# Mutating a minibinder against Rpo4

The target was DNA-directed RNA polymerase subunit Rpo4 from a Micrarchaeota archaeon.

Target sequence: MYMIGKEIIGQKYIPLTEVKKILEKQEKEFGELTYEQKVTLDYAKEFGKSSSKKVKEAINELTAMGIDEKTAVKIVDVKPTNKEQVKLIFEKIRFDLKEPQIKKILEIVQKL

Starting binder sequence: SELKEEFKKFEDDLEELAEEGSEEAVEKGFALFDKFKKAVDEYDDEDDEAKKDLFKASAMQQLAIFAIILVNQ

The predicted pose of the binder on its target:
């Protein structure tokens, strides 16, 4: 993914539960969000219902399997529900995705 | 698949918007997402709602990250 915005602030990938927290804090501090920020927050609430602690734990479990952080964040955000969805996520990823890994990914995501 | 190709186009167009960096980039990115979502919903060759949902969730996830980074962290 190419650099977005006018300044690179870290190289971390941000899960939707963190996007939710950022926008909720902004709304509380400034009283209002732009239309686009409101729509973004609505999406983040829909897909970021799990606690930041649970999401961090899931990302750690995925990276412990050798999955890169970008892909781990995508997995916890999109929450694949079957083998075919997992395969689609990894289609352009250099990772040896076999049945045990697929099952473990689905188990991790199911807890969220 | 055809959905994968549509998703790739969405990714490329969103990246181009990010490179442009205009103040309208976020609004334009949402328009790209709406176009992609419509394309997914109109795909008759694919009856698997779970696959369609995955592509829409993936696009929304990229859009949300795109939007928050452009709106000053």
């Amino acid at each position: 993914m190419y650099m977005i915005g006018k300044e690179i602030i870290g190289q971390k990938y941000i899960p939707l539960t963190e996007v939710k927290k950022i926008l909720e804090k902004q709304e509380k501090e400034f009283g209002e969000l732009t239309y686009e920020q409101k729509v973004t927050l609505d999406y983040a609430k829909e897909f970021g219902k799990s606690s930041s602690k649970k999401v961090k734990e899931a990302i750690n479990e995925l990276t412990a399997m050798g999955i890169d952080e970008k892909t781990a964040v995508k997995i916890v955000d999109v929450k694949p529900t079957n083998k075919e969805q997992v395969k689609l996520i990894f289609e352009k990823i250099r990772f040896d995705l076999k049945e045990p890994q697929i099952k473990k990914i689905l188990e991790i995501v199911q807890k969220l | 698949s055809e959905l994968k190709e549509e998703f790739k186009k969405f990714e490329d167009d969103l990246e181009e918007l990010a490179e442009e960096g205009s103040e309208e980039a976020v609004e334009k990115g949402f328009a790209l997402f709406d176009k992609f979502k419509k394309a997914v919903d109109e795909y008759d060759d694919e009856d698997d709602e779970a696959k369609k949902d995955l592509f829409k969730a993936s696009a929304m996830q990229q859009l949300a990250i795109f939007a928050i980074i452009l709106v000053n962290q």

All structures and changes in binding described here came from prediction, not from measurement.

## Round 1: Position 68

The mutation I to A at position 68 was predicted to bind far better than the starting binder. In the binder's third helix, isoleucine had rested against target residues V19, I22 and L23. Alanine still reached V19 and I22, and the binder settled into a different pose. Binder Q61 and Q62 gained hydrogen bonds to target K74, and binder I65 met target I14, while some packing against target Y43, F47 and V78 was lost.

The branched isoleucine had probably propped the helix away from a better fit. The alanine variant became the working design.

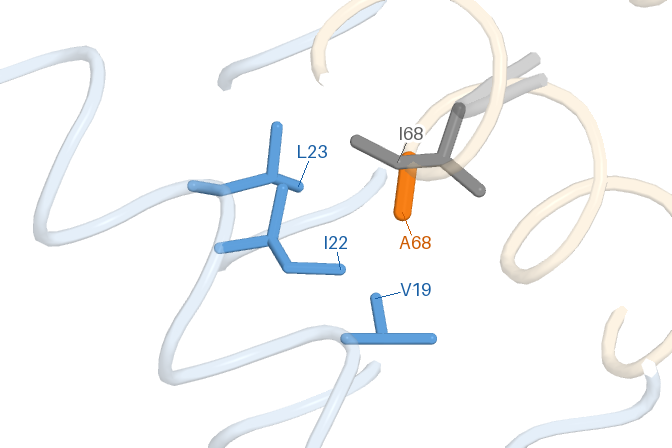
I to A at position 68, with the old side chain in gray, the new one in orange, and target V19, I22 and L23 in blue. Throughout, dashed lines are the polar contacts of just the one model drawn; only those that persist from model to model count as bonds in the text.

## Round 2: Positions 8 and 71

Together, K to F at position 8 and V to A at position 71 ranked better than the working design. Lysine 8, in the binder's first helix, had made no lasting contact, whereas phenylalanine lay against target K92, whose long carbon chain can support an aromatic ring. In the third helix, valine had pressed against target I22, L23, Q26 and Q37, while alanine only grazed L23, Q26 and Q37. This round could not separate the effects of the mutations, and both were carried forward.

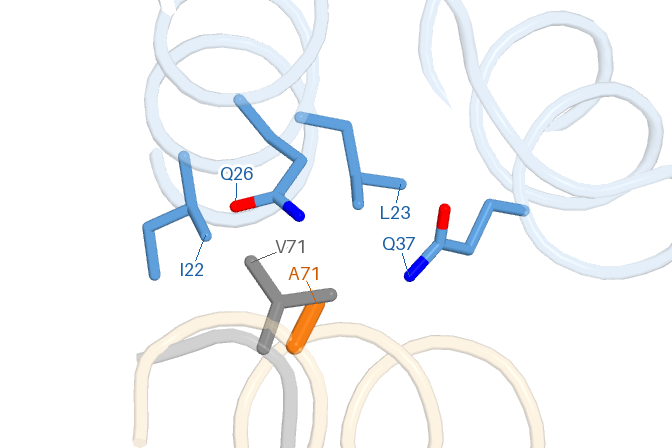
V to A at position 71, beside target I22, L23, Q26 and Q37.

## Round 3: Position 64

The calculation strongly disfavored A to L at position 64. This third-helix alanine had sat just within reach of target L16, V19, T40 and Y43. Leucine made fuller contact with L16, T40 and Y43, but the binder moved, and its S58 and Q61 lost their hydrogen bonds to target K74. There was apparently too little room for leucine without displacing the helix, and new packing against target I4 and Q37 did not compensate. Alanine was retained.

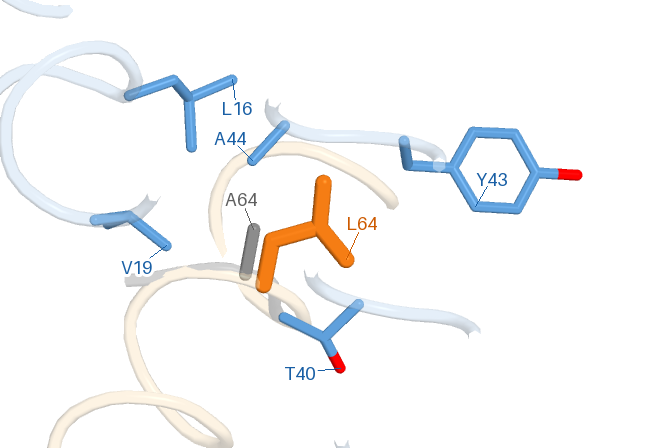
A to L at position 64, among target L16, V19, T40, Y43 and A44.

## Round 4: Position 18

A to I at position 18 was predicted to be beneficial. Neither side chain at this first-helix position had a consistent partner on the target, and the only change in contacts was that binder A68 no longer rested on target I22. The contacts therefore did not explain the gain. The mutation joined the working design.

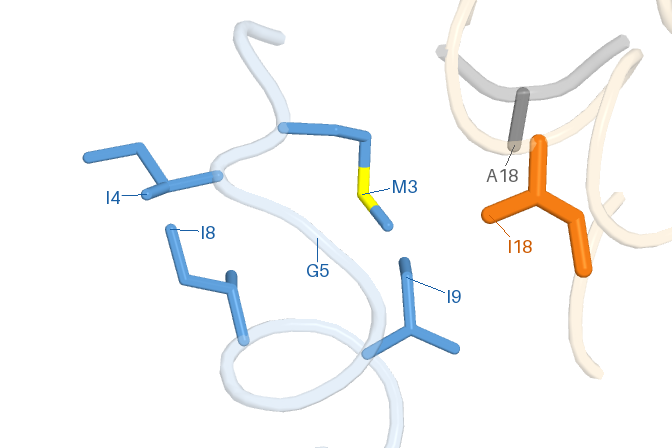
A to I at position 18, shown with target M3, I4, G5, I8 and I9.

## Round 5: Position 71

A to V at position 71 was expected to reduce affinity. Alanine had only brushed target L23, Q26 and Q37, and restoring valine brought closer packing against I22, Q26 and Q37. More contact did not mean a better fit.

This reversal isolated one mutation from round 2, suggesting that the small side chain had contributed there, perhaps by letting the helix end sit more comfortably. The contribution of binder F8 remained unknown. The working design kept A71.

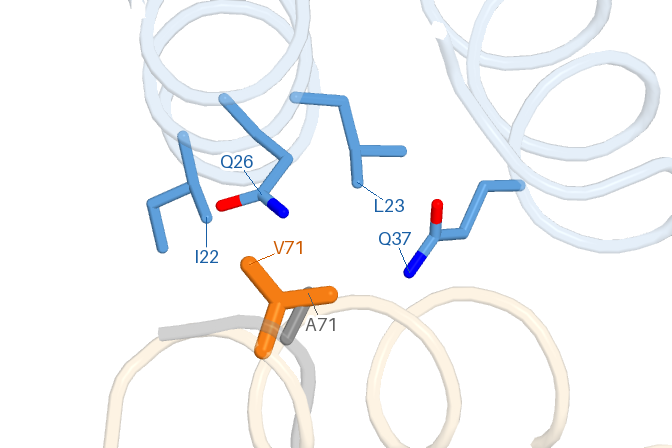
A to V at position 71, next to target I22, L23, Q26 and Q37.

## Round 6: Position 62

With Q to D at position 62, the binder ranked far worse. Glutamine had reached from the third helix to form a hydrogen bond with target K74. The aspartate variant could not be placed reliably on the target, so its contacts were unknown. A negative charge near lysine might look attractive, but aspartate is shorter and less suited to a helix, and either property could have mattered. The mutation was dropped.

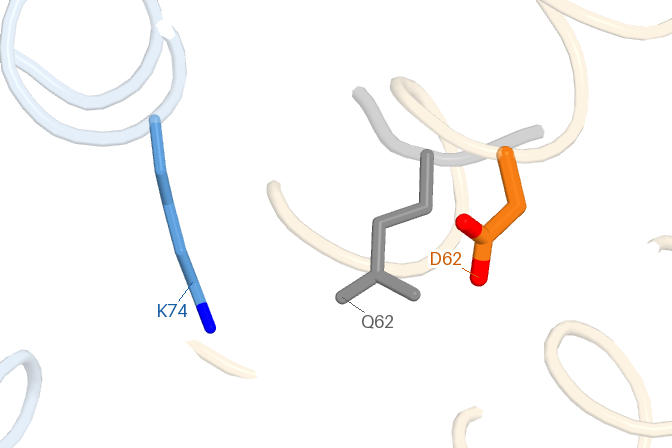
Q to D at position 62, shown with target K74.

## Round 7: Position 61

Q to T at position 61 was predicted to bind worse. This third-helix glutamine had formed hydrogen bonds with target K74 and D77. Threonine lay against target L16 and D77 and bonded to target Y43 instead, while binder S58 and Q62 also lost their hydrogen bonds to target K74. Glutamine's longer reach and its amide, which can both donate and accept hydrogen bonds, seemed to hold this polar network together. It stayed in the working design.

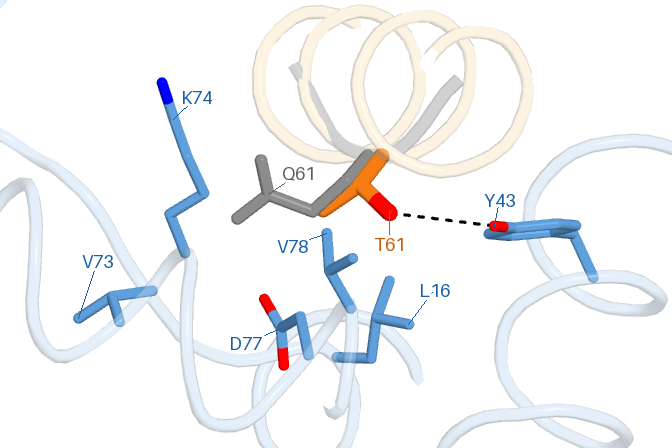
Q to T at position 61, with target L16, Y43, K74 and D77 among the residues drawn.

## Round 8: Positions 51 and 61

Combining K to I at position 51 with Q to T at position 61 was predicted to be strongly deleterious. Near the start of the third helix, lysine had leaned on target L88, and isoleucine touched both L88 and E84. Threonine kept contact with target D77, but the hydrogen bonds to target K74 and D77 again disappeared.

The penalty exceeded that of threonine alone, suggesting an added cost from isoleucine in this background. Lysine may have been a better neighbor for the target's acidic E84. Neither mutation was kept.

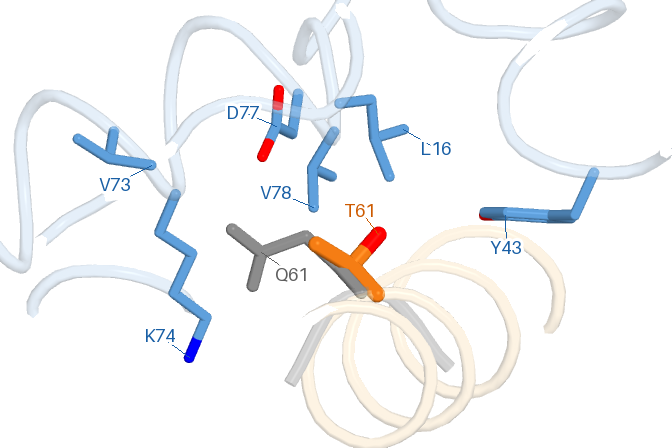
Q to T at position 61 in the double mutant, with target L16, Y43, V73, K74, D77 and V78.

## Round 9: Position 50

A to P at position 50 was disfavored by the calculation. Both residues, near the start of the third helix, made a backbone hydrogen bond to target Q85, and binder I69 gained contact with target I8. Nothing in these contacts accounted for the decline, although proline's rigid ring may have constrained the backbone unfavorably. The working design was unchanged.

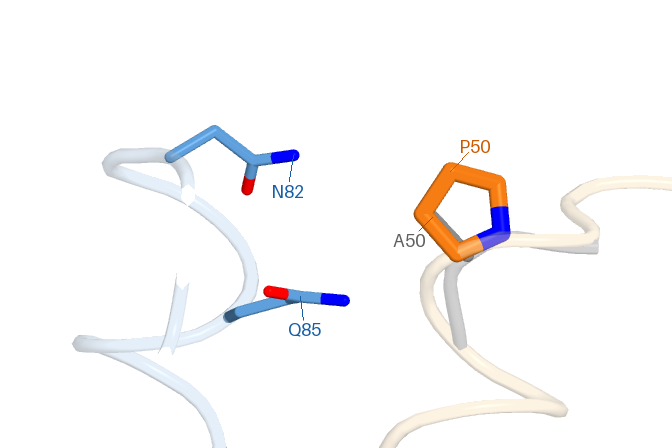
A to P at position 50, near target N82 and Q85.

## Round 10: Positions 50 and 69

Pairing A to P at position 50 with I to L at position 69 was predicted to be roughly neutral. Proline again preserved the backbone hydrogen bond to target Q85. Toward the other end of the third helix, isoleucine had contacted target K12, while leucine spread across target I9, K12 and I14. That broader packing may have offset the cost of proline, but leucine was not tested alone. Neither mutation was carried forward.

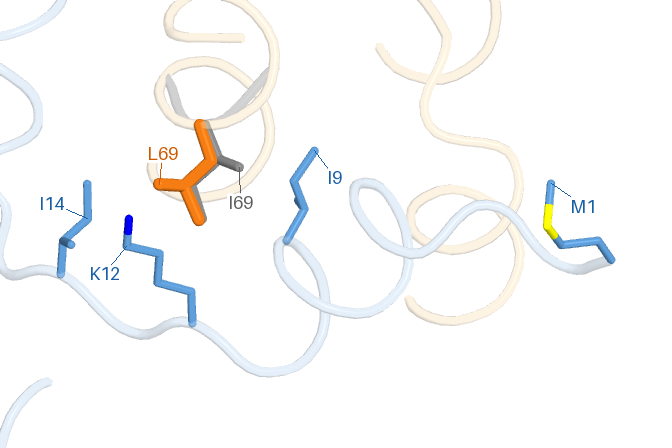
I to L at position 69, with target M1, I9, K12 and I14.

## Round 11: Position 73

The binder carrying Q to W at position 73 ranked worse. Glutamine, at the binder's C terminus, had no stable contact, whereas tryptophan lay against target Y2 and I4. The added contacts did not explain the result, though a large hydrophobic ring at a chain end may remain too exposed to help. Glutamine was kept.

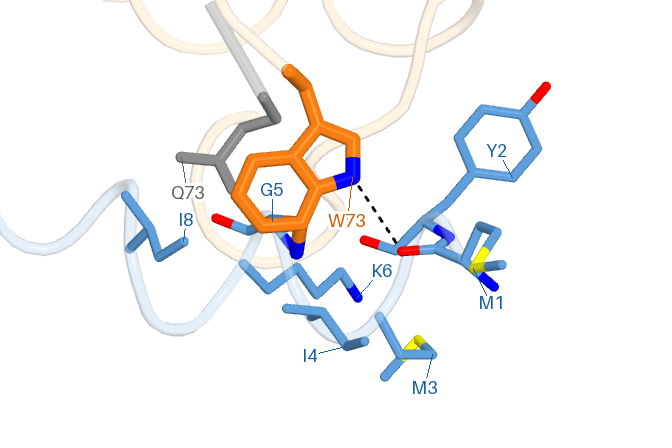
Q to W at position 73, alongside the target's N-terminal residues, including Y2 and I4.

## Round 12: Position 67

A to K at position 67 was expected to reduce affinity sharply. The third-helix alanine had sat directly against target T40, and with lysine the calculation found no dependable binding arrangement. A snug site for a methyl group probably could not accommodate a long side chain whose charge needed water or an acidic partner. The mutation was discarded.

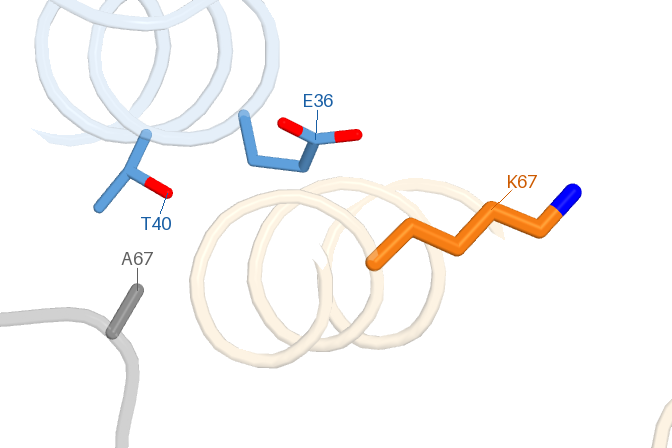
A to K at position 67, overlaid on the working design's pose, with target E36 and T40.

## Round 13: Position 21

G to F at position 21 was predicted to bind much worse. Glycine, in the loop between the binder's first and second helices, had made no persistent contact. Phenylalanine reached target I8, but binder Q62 lost its hydrogen bond to target K74. Glycine permits backbone angles that other residues resist, so replacing it may have strained the turn and disturbed the interface indirectly. The working design retained glycine.

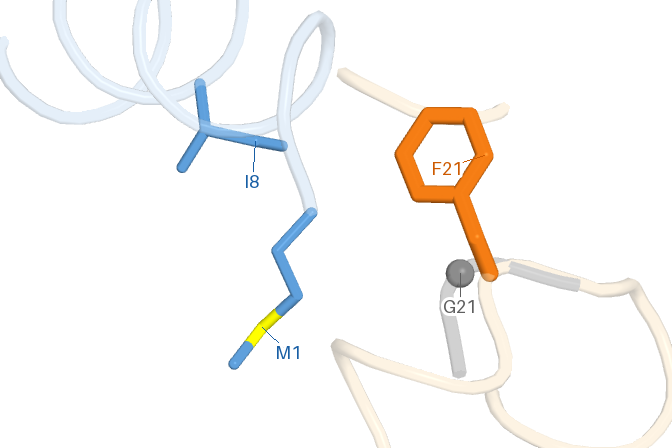
G to F at position 21, with target M1 and I8.

## Round 14: Positions 54 and 61

The calculation heavily disfavored L to V at position 54 combined with Q to M at position 61. The third-helix leucine had nestled among target V78, Q85, L88 and I89, and glutamine had bonded to target K74 and D77. The variant gave no trustworthy pose. Valine may have been too short for that largely hydrophobic patch, and methionine lacked glutamine's hydrogen-bonding amide, but the loss could not be assigned to either alone. Both were left behind.

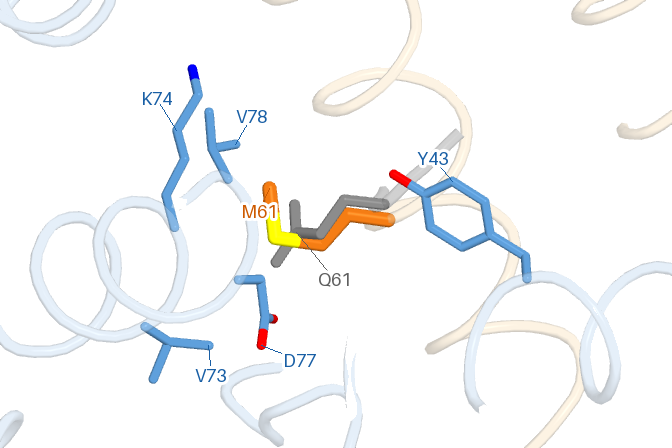
Q to M at position 61, with target Y43, V73, K74, D77 and V78.

## Round 15: Positions 20 and 30

E to D at position 20, together with F to Q at position 30, ranked far worse. The glutamate, at the end of the first helix, had no regular target partner, while the second-helix phenylalanine had rested on target E36 and V39. The variant's placement was too uncertain to interpret. Losing the ring's nonpolar surface was a plausible cause, although aspartate might also have weakened the first helix. Neither mutation was adopted.

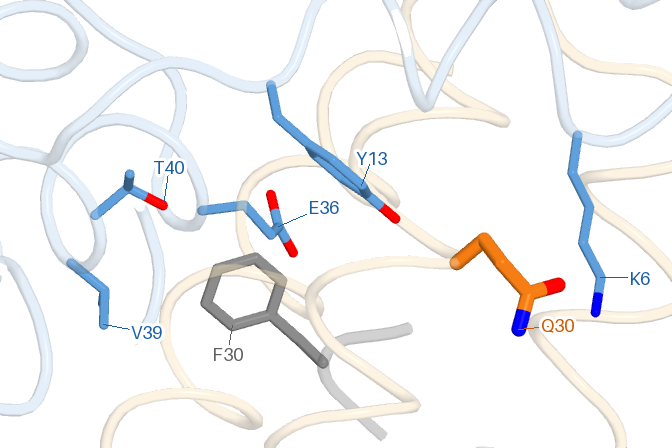
F to Q at position 30, overlaid on the working design's pose, with target residues including E36, V39 and T40.

## Round 16: Position 30

F to Y at position 30 was predicted to be highly deleterious. Tyrosine kept the contact with target E36, lost that with target V39, and formed hydrogen bonds to the target's E36 backbone and T40. The binder changed position, and its Q61 and Q62 no longer bonded to target K74. Satisfying the added hydroxyl seemed to draw the binder away from more valuable interactions. Phenylalanine stayed.

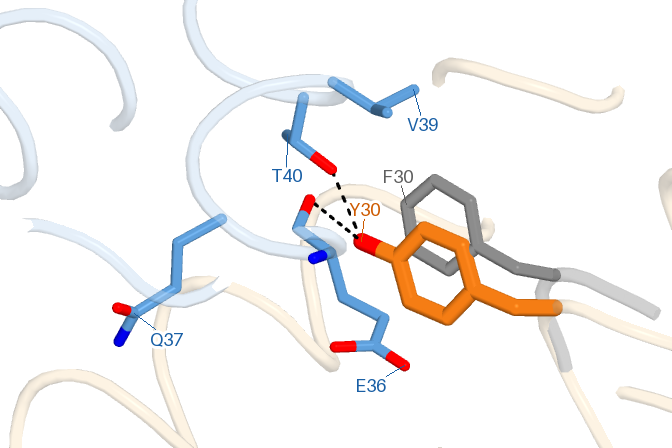
F to Y at position 30, beside target E36, Q37, V39 and T40.

## Round 17: Position 60

M to K at position 60 was expected to reduce affinity greatly. The third-helix methionine had lain against target Y43. Lysine contacted target Y43 and F47 and formed a salt bridge with target E46, while binder E11 and E15 gained salt bridges to target K74 and K70, respectively.

However, the hydrogen bonds from the binder's A57 backbone to target Y43 and from binder S58 to target K74 were lost, as was the packing of binder I65 on target I14. The new charge pairs apparently could not replace that close fit. The mutation was not kept.

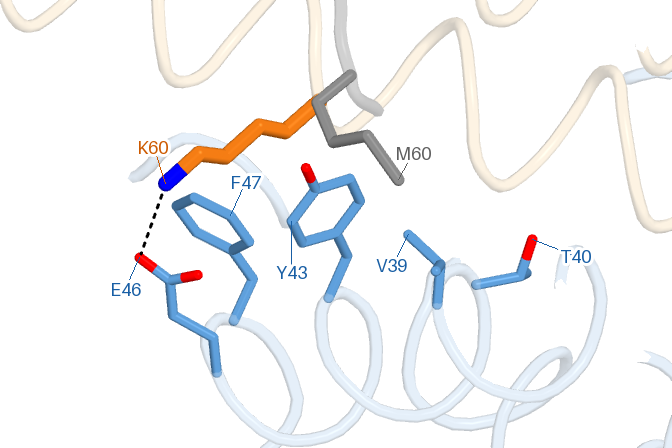
M to K at position 60, with target V39, T40, Y43, E46 and F47.

## The final design

The best design overall was the working design from round 4, which carried K to F at position 8, A to I at position 18, I to A at position 68 and V to A at position 71. It was predicted to bind far better than the starting binder, and its interface was modelled with confidence.

Final binder sequence: SELKEEFFKFEDDLEELIEEGSEEAVEKGFALFDKFKKAVDEYDDEDDEAKKDLFKASAMQQLAIFAAILANQ

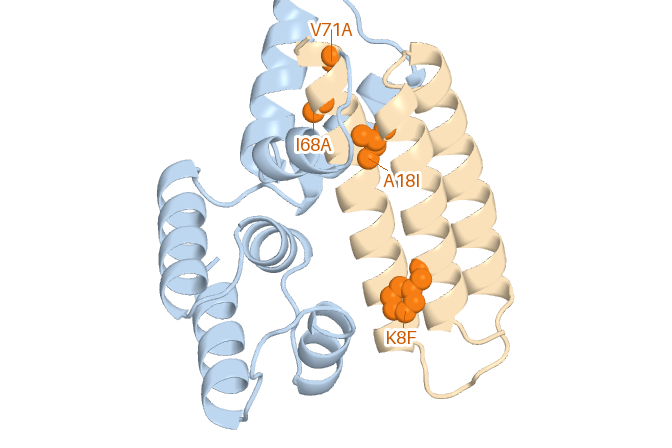
The whole final complex, with the target in pale blue, the binder in pale orange, and side chains that differ from the start as orange spheres.

## What the predictions favored

The binder's third helix carried most of the interface. The predictions favored alanine at its positions 64, 67, 68 and 71, facing the target surface around V19, I22, Q37 and T40. Larger residues ranked worse at each, probably because the helix needed to lie close. Nearby, binder S58, Q61 and Q62 supplied neutral polar groups to target K74, with Q61 also bonding to target D77. Many disfavored variants lost part of this network.

Nonpolar side chains suited the surrounding sites: binder L54 against target V78, L88 and I89, binder M60 against target Y43, and binder F30 against target E36 and V39. Binder F8 contacted target E91 and K92, though its separate value was untested, and binder I18 was favored without an evident contact.

The calculations argued against adding bulk to the alanine face, shortening the glutamines at binder positions 61 and 62, putting polar or charged groups at positions 30 and 60, or placing a large ring at positions 21 and 73. Above all, they disfavored new contacts that came at the expense of the hydrogen bonds around target K74.